# Side-chain replacements in a minibinder against a cupin barrel

The site on this Cupin 2 conserved barrel domain protein from Actinomycetota poses a mixed chemical problem. Much of it consists of loops, where prolines and aromatic rings lie among charged side chains and exposed backbone. A binder must cover the nonpolar patches without leaving the neighbouring polar groups buried and unpaired.

Target sequence: MKSGSTNDLEYRFGDHGPAYVIRDPSSEIGVLRLRPGDDMTNHIHHFCDESFIVLEGSATLWVGCERRYLLGVGDVYRCSPGEMHYFVNETDAPFRMVFVKSPASPGDTVNLPWTPGQPAPHVPETPAL

Starting design, a 93-residue minibinder: GPEPTPEDREASDAFFRHLYSLLMVNIEAEVAPGDIARKEELAGRVQEIMASYADALLAAYAAGDEERVLEVQLAAPDEIQGLLVKELGVKFL

A model of the two together, with the target as the first chain:
């Protein structure tokens, strides 16, 4: 059995970014914090599904550089492998969400920079294992 | 500690080849197409970081320590992603 907390986390960039809580072969569970005005670079994961559960605040999610969703507390979303996702906190309050990557897939993130108004980038093929 | 087998060595080598392949996609996506020197510099620094984890990963495989294998397999890409954030100015990885 493993346990952790979504409180008092040490985020990668001090007061924002990802913070991992539990990591094992079945999943990686963490929290993403975005300050007002922060975004997360548009990206894919080649092999894992990634689930998102909103804990605090609101933010905008873009999927596939096309579909726009306004996220609020209690909302749950999942992106499949190869599905681009871009988060931006355009509000004046902090945003936090749990992310669950399943299964654990080391080095599985590919940044594909994009913001609304730009053409969608090409999604690279999944490398052979 | 235990002596690595040929299978342990191949598993470690395969992991780093796979990781390098994934990270080069990130470098190719972020670095200007004509800036070959920048791509080569970053590729070299990525390889240096991977090399710094090689003994630990091999030892974990040789010990059959699956939890330690995952710890090393997560630490290496975490460090490399930190490098790419710093060097390429990406807002978040």
């Amino acid at each position: 059995m493993k346990s952790g907390s979504t409180n008092d986390l040490e985020y990668r960039f001090g007061d924002h970014g990802p913070a991992y809580v539990i990591r094992d072969p079945s999943s990686e569970i963490g929290v993403l914090r975005l300050r007002p005005g922060d975004d997360m670079t548009n990206h894919i994961h080649h092999f894992c599904d990634e689930s998102f559960i909103v804990l605090e605040g609101s933010a905008t999610l873009w999927v596939g550089c096309e579909r726009r969703y306004l996220l609020g507390v209690g909302d749950v979303y999942r992106c499949s492998p190869g599905e681009m996702h871009y988060f931006v906190n355009e509000t004046d309050a902090p945003f936090r969400m749990v992310f669950v990557k399943s299964p654990a897939s080391p080095g599985d993130t590919v940044n594909l920079p994009w913001t609304p108004g730009q053409p969608a980038p090409h999604v690279p093929e999944t490398p052979a294992l | 500690g235990p002596e690595p087998t040929p299978e342990d060595r191949e598993a470690s080598d395969a992991f780093f080849r796979h990781l390098y392949s994934l990270l080069m996609v990130n470098i190719e996506a972020e670095v200007a197409p004509g800036d070959i020197a920048r791509k080569e510099e970053l590729a070299g620094r990525v390889q240096e970081i991977m090399a710094s984890y090689a003994d630990a990963l091999l030892a974990a495989y040789a010990a059959g320590d699956e939890e330690r294998v995952l710890e090393v397999q997560l630490a290496a890409p975490d460090e490399i992603q930190g490098l790419l954030v710093k060097e390429l100015g990406v807002k978040f990885l």

The starting design met the target through helix 1, helix 3 and its C-terminal loop. Each trial was made on, and compared with, the best design so far, called the working design. All structures and outcomes here were computed from models of the interface, not measured.

## Trial 1: D78K

D78K, in helix 3, gave a far poorer predicted binder. The aspartate had formed a salt bridge with target R23, and the lysine variant could not be placed reliably. A positive charge near target R12 and R23 was probably repelled. The starting design remained the working design.

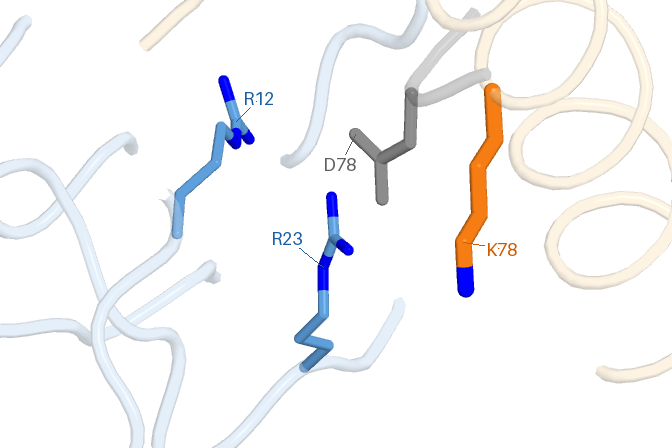
D78K near target R12 and R23, with the old side chain gray, the new one orange and target residues blue. These views use one predicted model apiece and draw its polar contacts as dashes; a bond that most other predictions lack is treated as absent in the text.

## Trial 2: L70K and V90E

With L70K in helix 3 and V90E in the terminal loop, predicted affinity fell. Binder L70 had rested against target D24 and P25, while V90 had grazed target T41 and N111. Both replacements put charge in place of hydrocarbon, but the resulting pose was uncertain and neither could be blamed alone. Both were dropped.

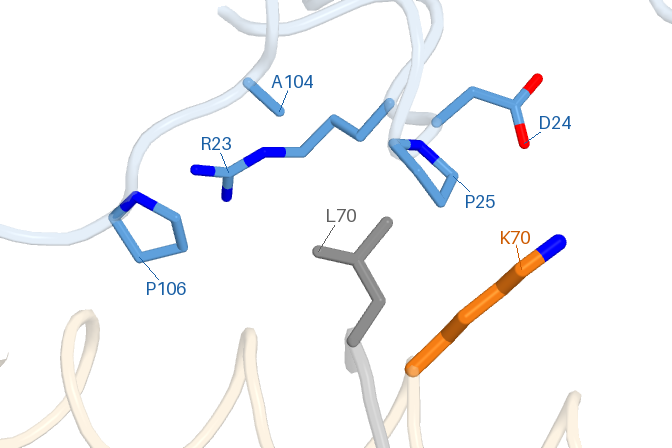
L70K beside target R23, D24, P25, A104 and P106.

## Trial 3: V25W and L70K

Pairing V25W in helix 1 with L70K was predicted to destabilize the complex severely. Binder V25 had lain against target V110, and no dependable pose emerged for the variant. The bulky indole may have been hard to accommodate, although the lysine again confounded the result. Neither was kept.

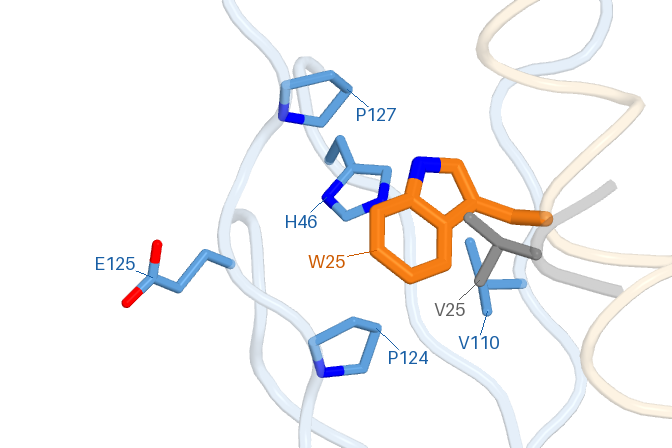
V25W with target H46, V110, P124, E125 and P127.

## Trial 4: N26Y

Predicted affinity fell steeply with N26Y in helix 1. The asparagine had hydrogen-bonded to the backbone of target T109 and N111. The variant's placement was unreliable, but a large phenol ring probably could not reproduce the geometry of that compact amide. N26 stayed.

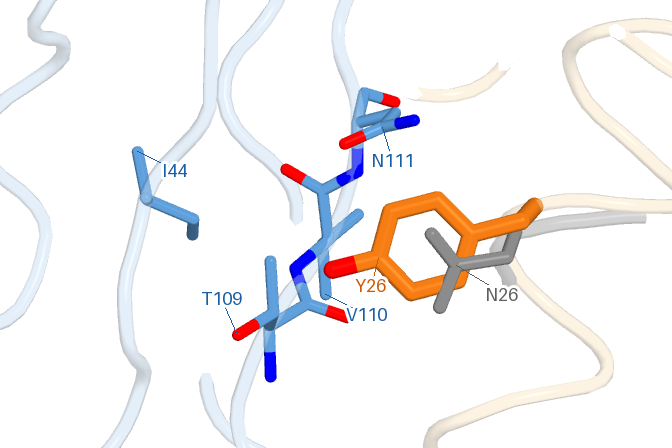
N26Y, laid onto the earlier design's pose, with target I44, T109, V110 and N111.

## Trial 5: N26F

N26F also made a poorer predicted binder, though the loss was smaller. Again the pose was uncertain. Phenylalanine has no side-chain donor or acceptor to offer the target backbone, so both aromatic replacements pointed to a need for a small polar group here. The working design was unchanged.

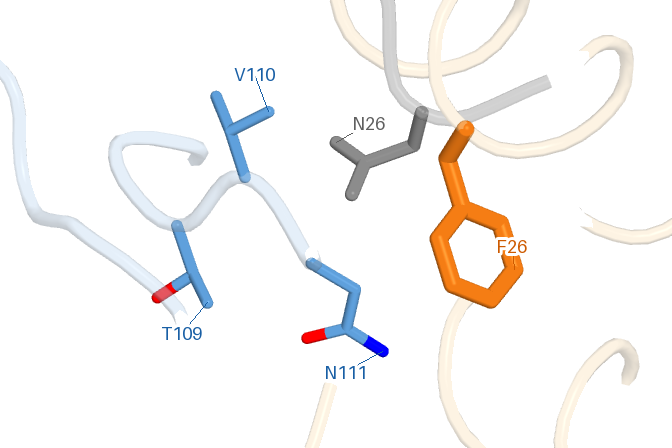
N26F beside target T109, V110 and N111.

## Trial 6: E30F

E30F, in helix 1, was predicted to stabilize the complex. The glutamate had only brushed target P113, whereas the ring lay against target T41, N111 and P113. Elsewhere, binder N26 added a hydrogen bond to target N111 and binder F92 reached target H16 and L34, while binder L22 left target H46. The gain may have come from the new packing, from removing a poorly paired charge, or both. E30F entered the working design.

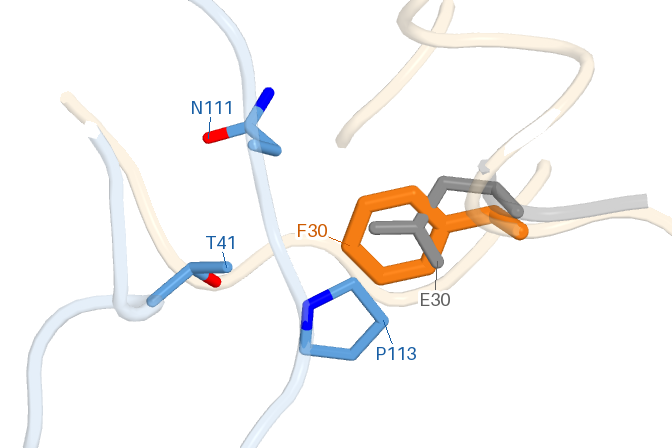
E30F with target T41, N111 and P113.

## Trial 7: D78E and K91D

Together, D78E in helix 3 and K91D in the terminal loop were expected to hurt. The longer E78 kept only a glancing contact with target R23. Binder K91 had made a salt bridge to target D39 and backbone hydrogen bonds to target T41; D91 instead touched target F13 and bonded through its backbone to target N111. Reversing the charge beside D39 was a plausible cause, but it was not isolated. Both were discarded.

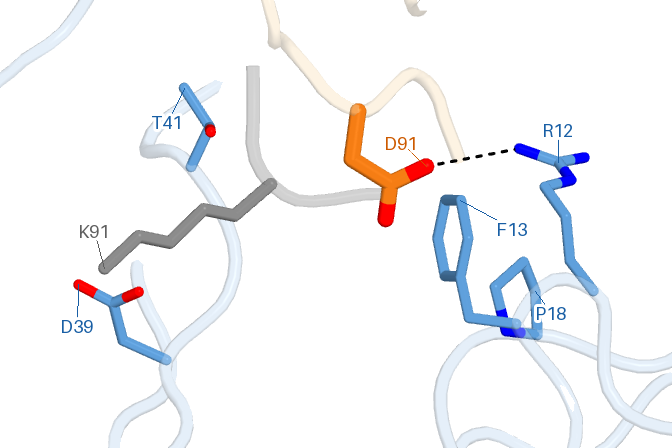
K91D among target R12, F13, P18, D39 and T41.

## Trial 8: V25Q

Predicted affinity rose sharply with V25Q in helix 1. Glutamine preserved the contact with target V110, reached target P124, and hydrogen-bonded to target H46 and the backbone of E125. Its slender chain and terminal amide apparently suited a spot with polar partners beyond the reach of valine.

Along the same helix, binder H18 bonded to the backbone of target A128, S21 met target P127 and L22 met target D108, although binder F92 lost contact with target F13, H16 and L34. V25Q was carried forward with E30F.

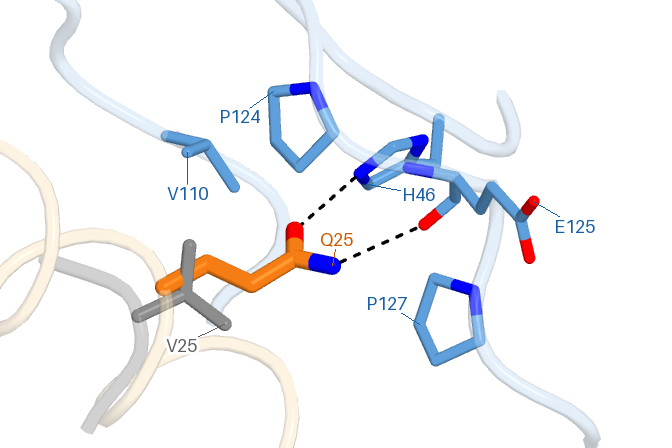
V25Q with target H46, V110, P124, E125 and P127.

## Trial 9: D78N

D78N left predicted affinity about where it was. The salt bridge to target R23 disappeared, and the asparagine only skimmed target R12, while binder F30 gained contact with target L112. The bridge thus seemed dispensable in this background, suggesting that lysine had done more harm than simply removing it. D78 was retained.

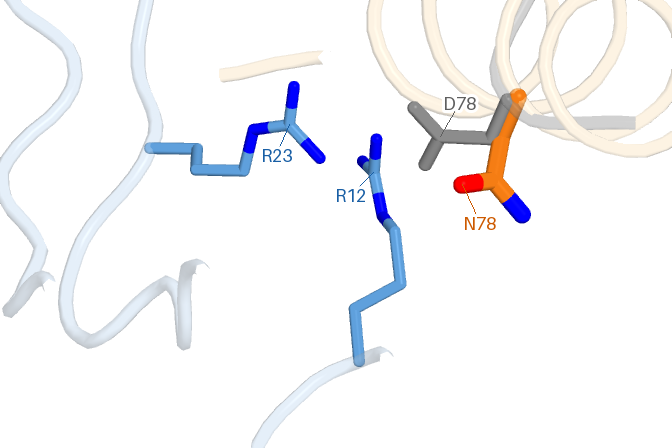
D78N near target R12 and R23.

## Trial 10: Q47K

Q47K, in helix 2, was expected neither to help nor to hurt. Neither residue made a lasting contact with the target, and exchanging long polar side chains away from an interface often matters little. It was not adopted.

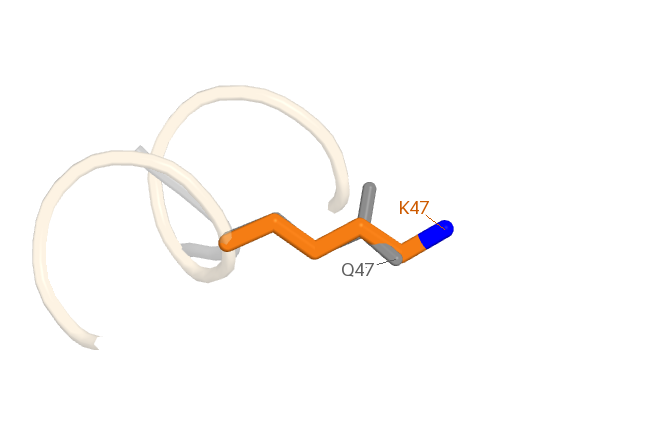
Q47K, with no target residue close enough to be drawn.

## Trial 11: F92Q

F92Q, in the terminal loop, gave a comparable predicted binder. The phenylalanine had leaned on target T109; glutamine lay against target G17, L34 and M40 and hydrogen-bonded to the G17 backbone. Meanwhile binder H18 lost its contacts with target A128 and L129, and binder S21 left target P127. Gains and losses may have cancelled, and F92 stayed.

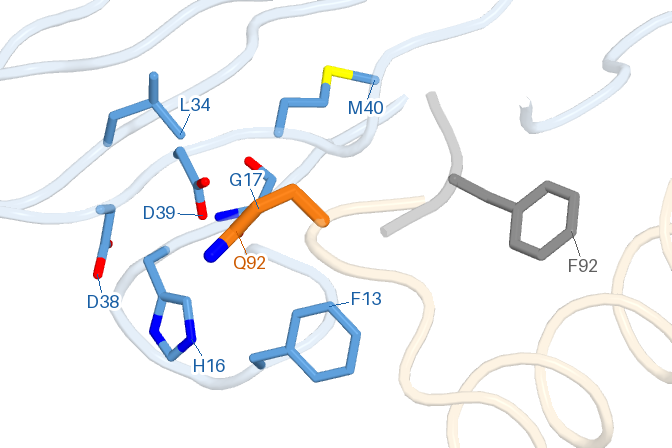
F92Q, with the old binder laid onto the new pose, near target residues including G17, L34 and M40.

## Trial 12: D78P

D78P was predicted to destabilize the complex greatly. Proline had no persistent target contact in place of the bridge to target R23, and binder H18, L22 and K91 lost interactions too. Since asparagine had given up that bridge harmlessly, a likelier cause was disturbance of helix 3 by proline, which lacks the backbone NH that a helix uses. It was rejected.

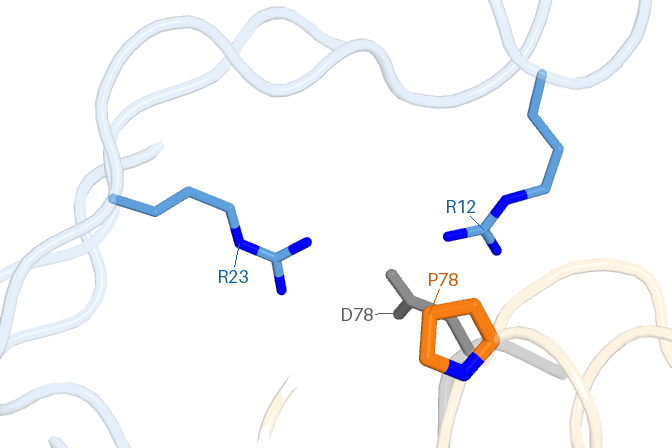
D78P near target R12 and R23.

## Trial 13: H18L and V85E

H18L in helix 1 and V85E in helix 3 together made a better predicted binder. Leucine kept the histidine's contact with target F47 and exchanged those with target A128 and L129 for P127, a suitably nonpolar neighbour. Glutamate stayed against target F13, as valine had, and added packing and a salt bridge with target R12.

Binder L22 also regained target H46, binder F30 reached target L112, and the backbone of binder D78 bonded to target R12. Either replacement could explain the gain, and both joined the working design.

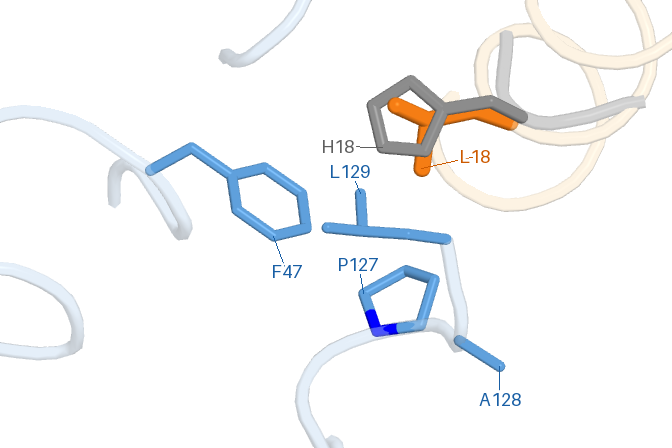
H18L with target F47, P127, A128 and L129.

## Trial 14: F30A and L74F

Predicted affinity held steady when F30A in helix 1 was combined with L74F in helix 3. Alanine gave up the ring's contacts with target N111, L112 and P113, although binder A29 now touched L112. F74 kept the leucine's partners, target R23 and P106, and added target E28. The new contacts may have offset a loss, or the earlier benefit at position 30 may have come largely from removing glutamate. The pair was not kept.

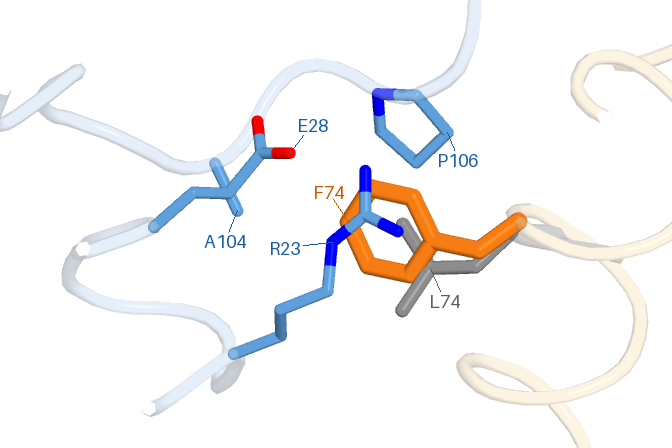
L74F with target R23, E28, A104 and P106.

## Trial 15: D78Y

D78Y had no clear effect on the predicted stability of the complex. By now the aspartate engaged target R12 through its backbone, a hydrogen bond that tyrosine preserved while also resting against the arginine. That independence from the side chain may explain the tolerance. D78 stayed.

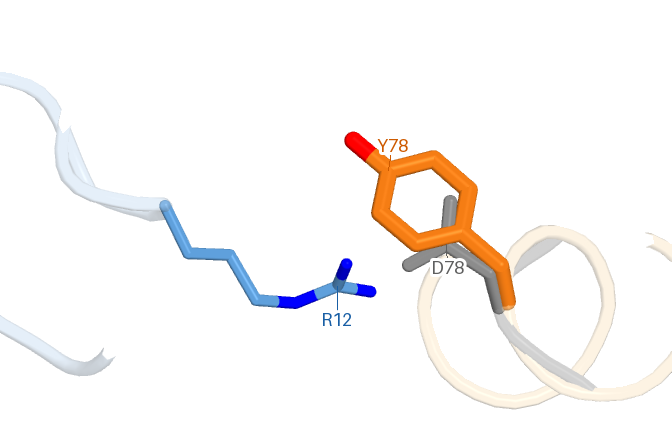
D78Y beside target R12.

## Trial 16: F15I

F15I, in helix 1, produced a similar predicted binder. In the working design the ring made only marginal contact with target P106, and isoleucine made no consistent contact, so there was probably little to lose. F15 was retained.

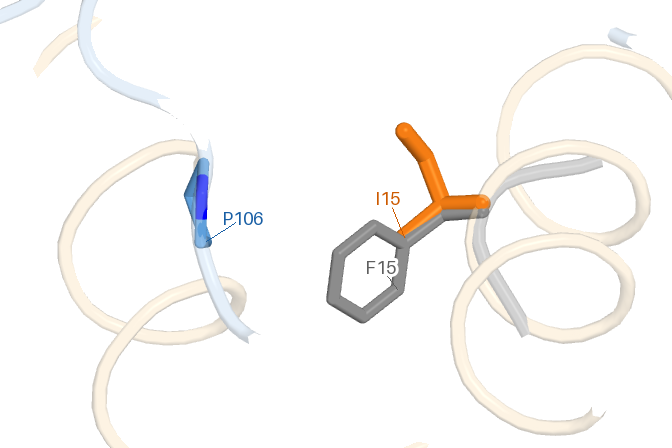
F15I near target P106.

## Trial 17: E85D

Shortening the helix 3 acid with E85D left predicted affinity essentially unchanged. Aspartate lost the packing against target R12 but kept the salt bridge to it, along with the contact with target F13. Either chain length apparently served, and E85 remained.

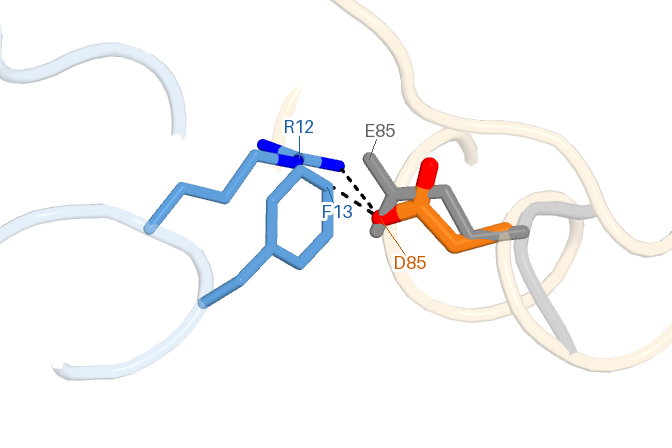
E85D with target R12 and F13.

## Trial 18: V90Y and F92T

The terminal loop replacements V90Y and F92T were expected to make little difference. Tyrosine met target T41 and N111, as valine had. Threonine stayed against target T109 and added a hydrogen bond to target N111, while the backbone of binder L93 lost its bond to T109. The loop seemed to trade interactions without net benefit, and neither replacement was adopted.

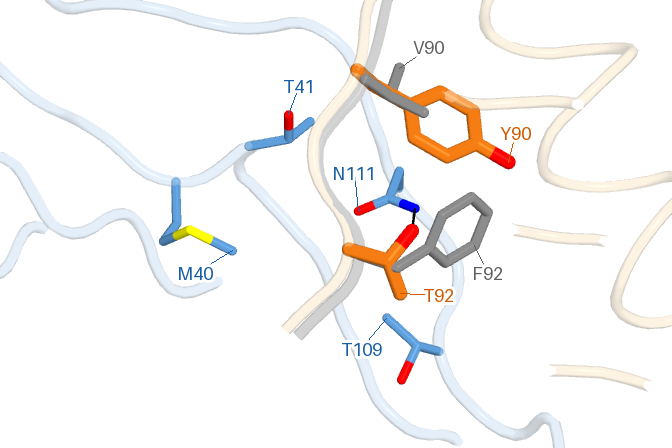
V90Y and F92T with target M40, T41, T109 and N111.

## Trial 19: L74N

With L74N in helix 3, predicted affinity neither rose nor fell appreciably. Asparagine still touched target R23 but no longer target P106, and binder L70 lost contact with target P25. The contacts did not explain why these losses cost so little. L74 stayed.

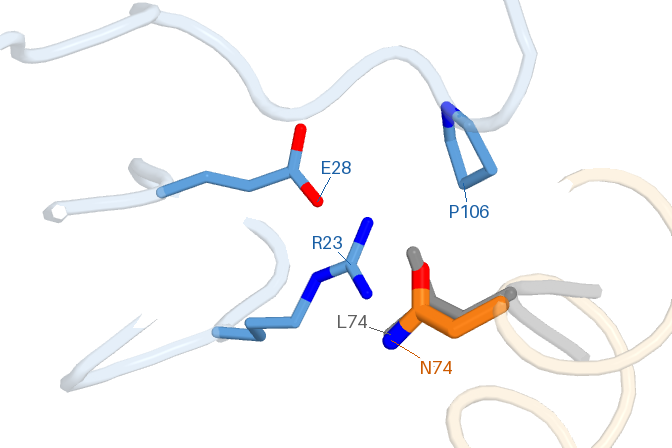
L74N with target R23, E28 and P106.

## The final design: H18L, V25Q, E30F and V85E

The best design overall was the one from trial 13. It was a far better predicted binder than the start, and its interface was modelled with confidence.

Final sequence: GPEPTPEDREASDAFFRLLYSLLMQNIEAFVAPGDIARKEELAGRVQEIMASYADALLAAYAAGDEERVLEVQLAAPDEIQGLLEKELGVKFL

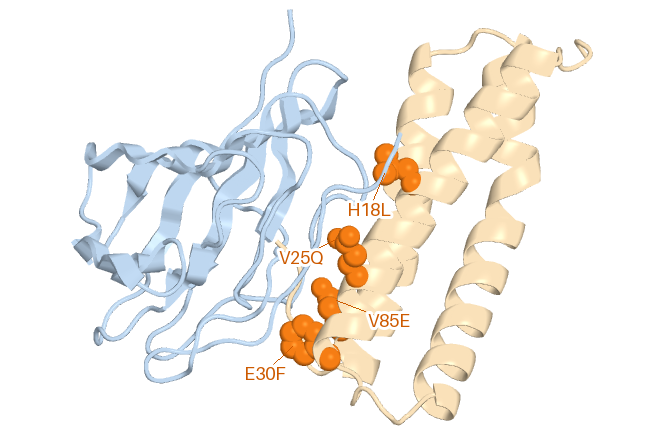
The whole final complex, with the target pale blue, the binder pale orange and side chains that differ from the start as orange spheres.

## What this target wants from a binder

On helix 1, the predictions favored amides that pair with the target's loops: binder Q25 with target H46 and the E125 backbone, and binder N26 with target T109 and N111. Nonpolar residues flanked them, with binder L18 and L22 against target P127 and binder F30 against target N111 to P113. Phenylalanine outranked glutamate at position 30, though the ring itself was not shown to be essential.

On helix 3, the favored design had an acid at position 85 facing target R12, where aspartate did about as well as glutamate, but its benefit was never separated from that of H18L. Binder L70 against target D24 and P25, and loop residue K91 against target D39, seemed worth preserving, on the evidence of paired replacements only. Binder positions 15, 47, 74 and 92 tolerated the replacements tried, and position 78 accepted asparagine or tyrosine.

The predictions argued against lysine or proline at binder position 78 and aromatic rings at 26. Less certainly, they also disfavored the combinations that placed lysine at 70, tryptophan at 25 or an acid at 90 or 91.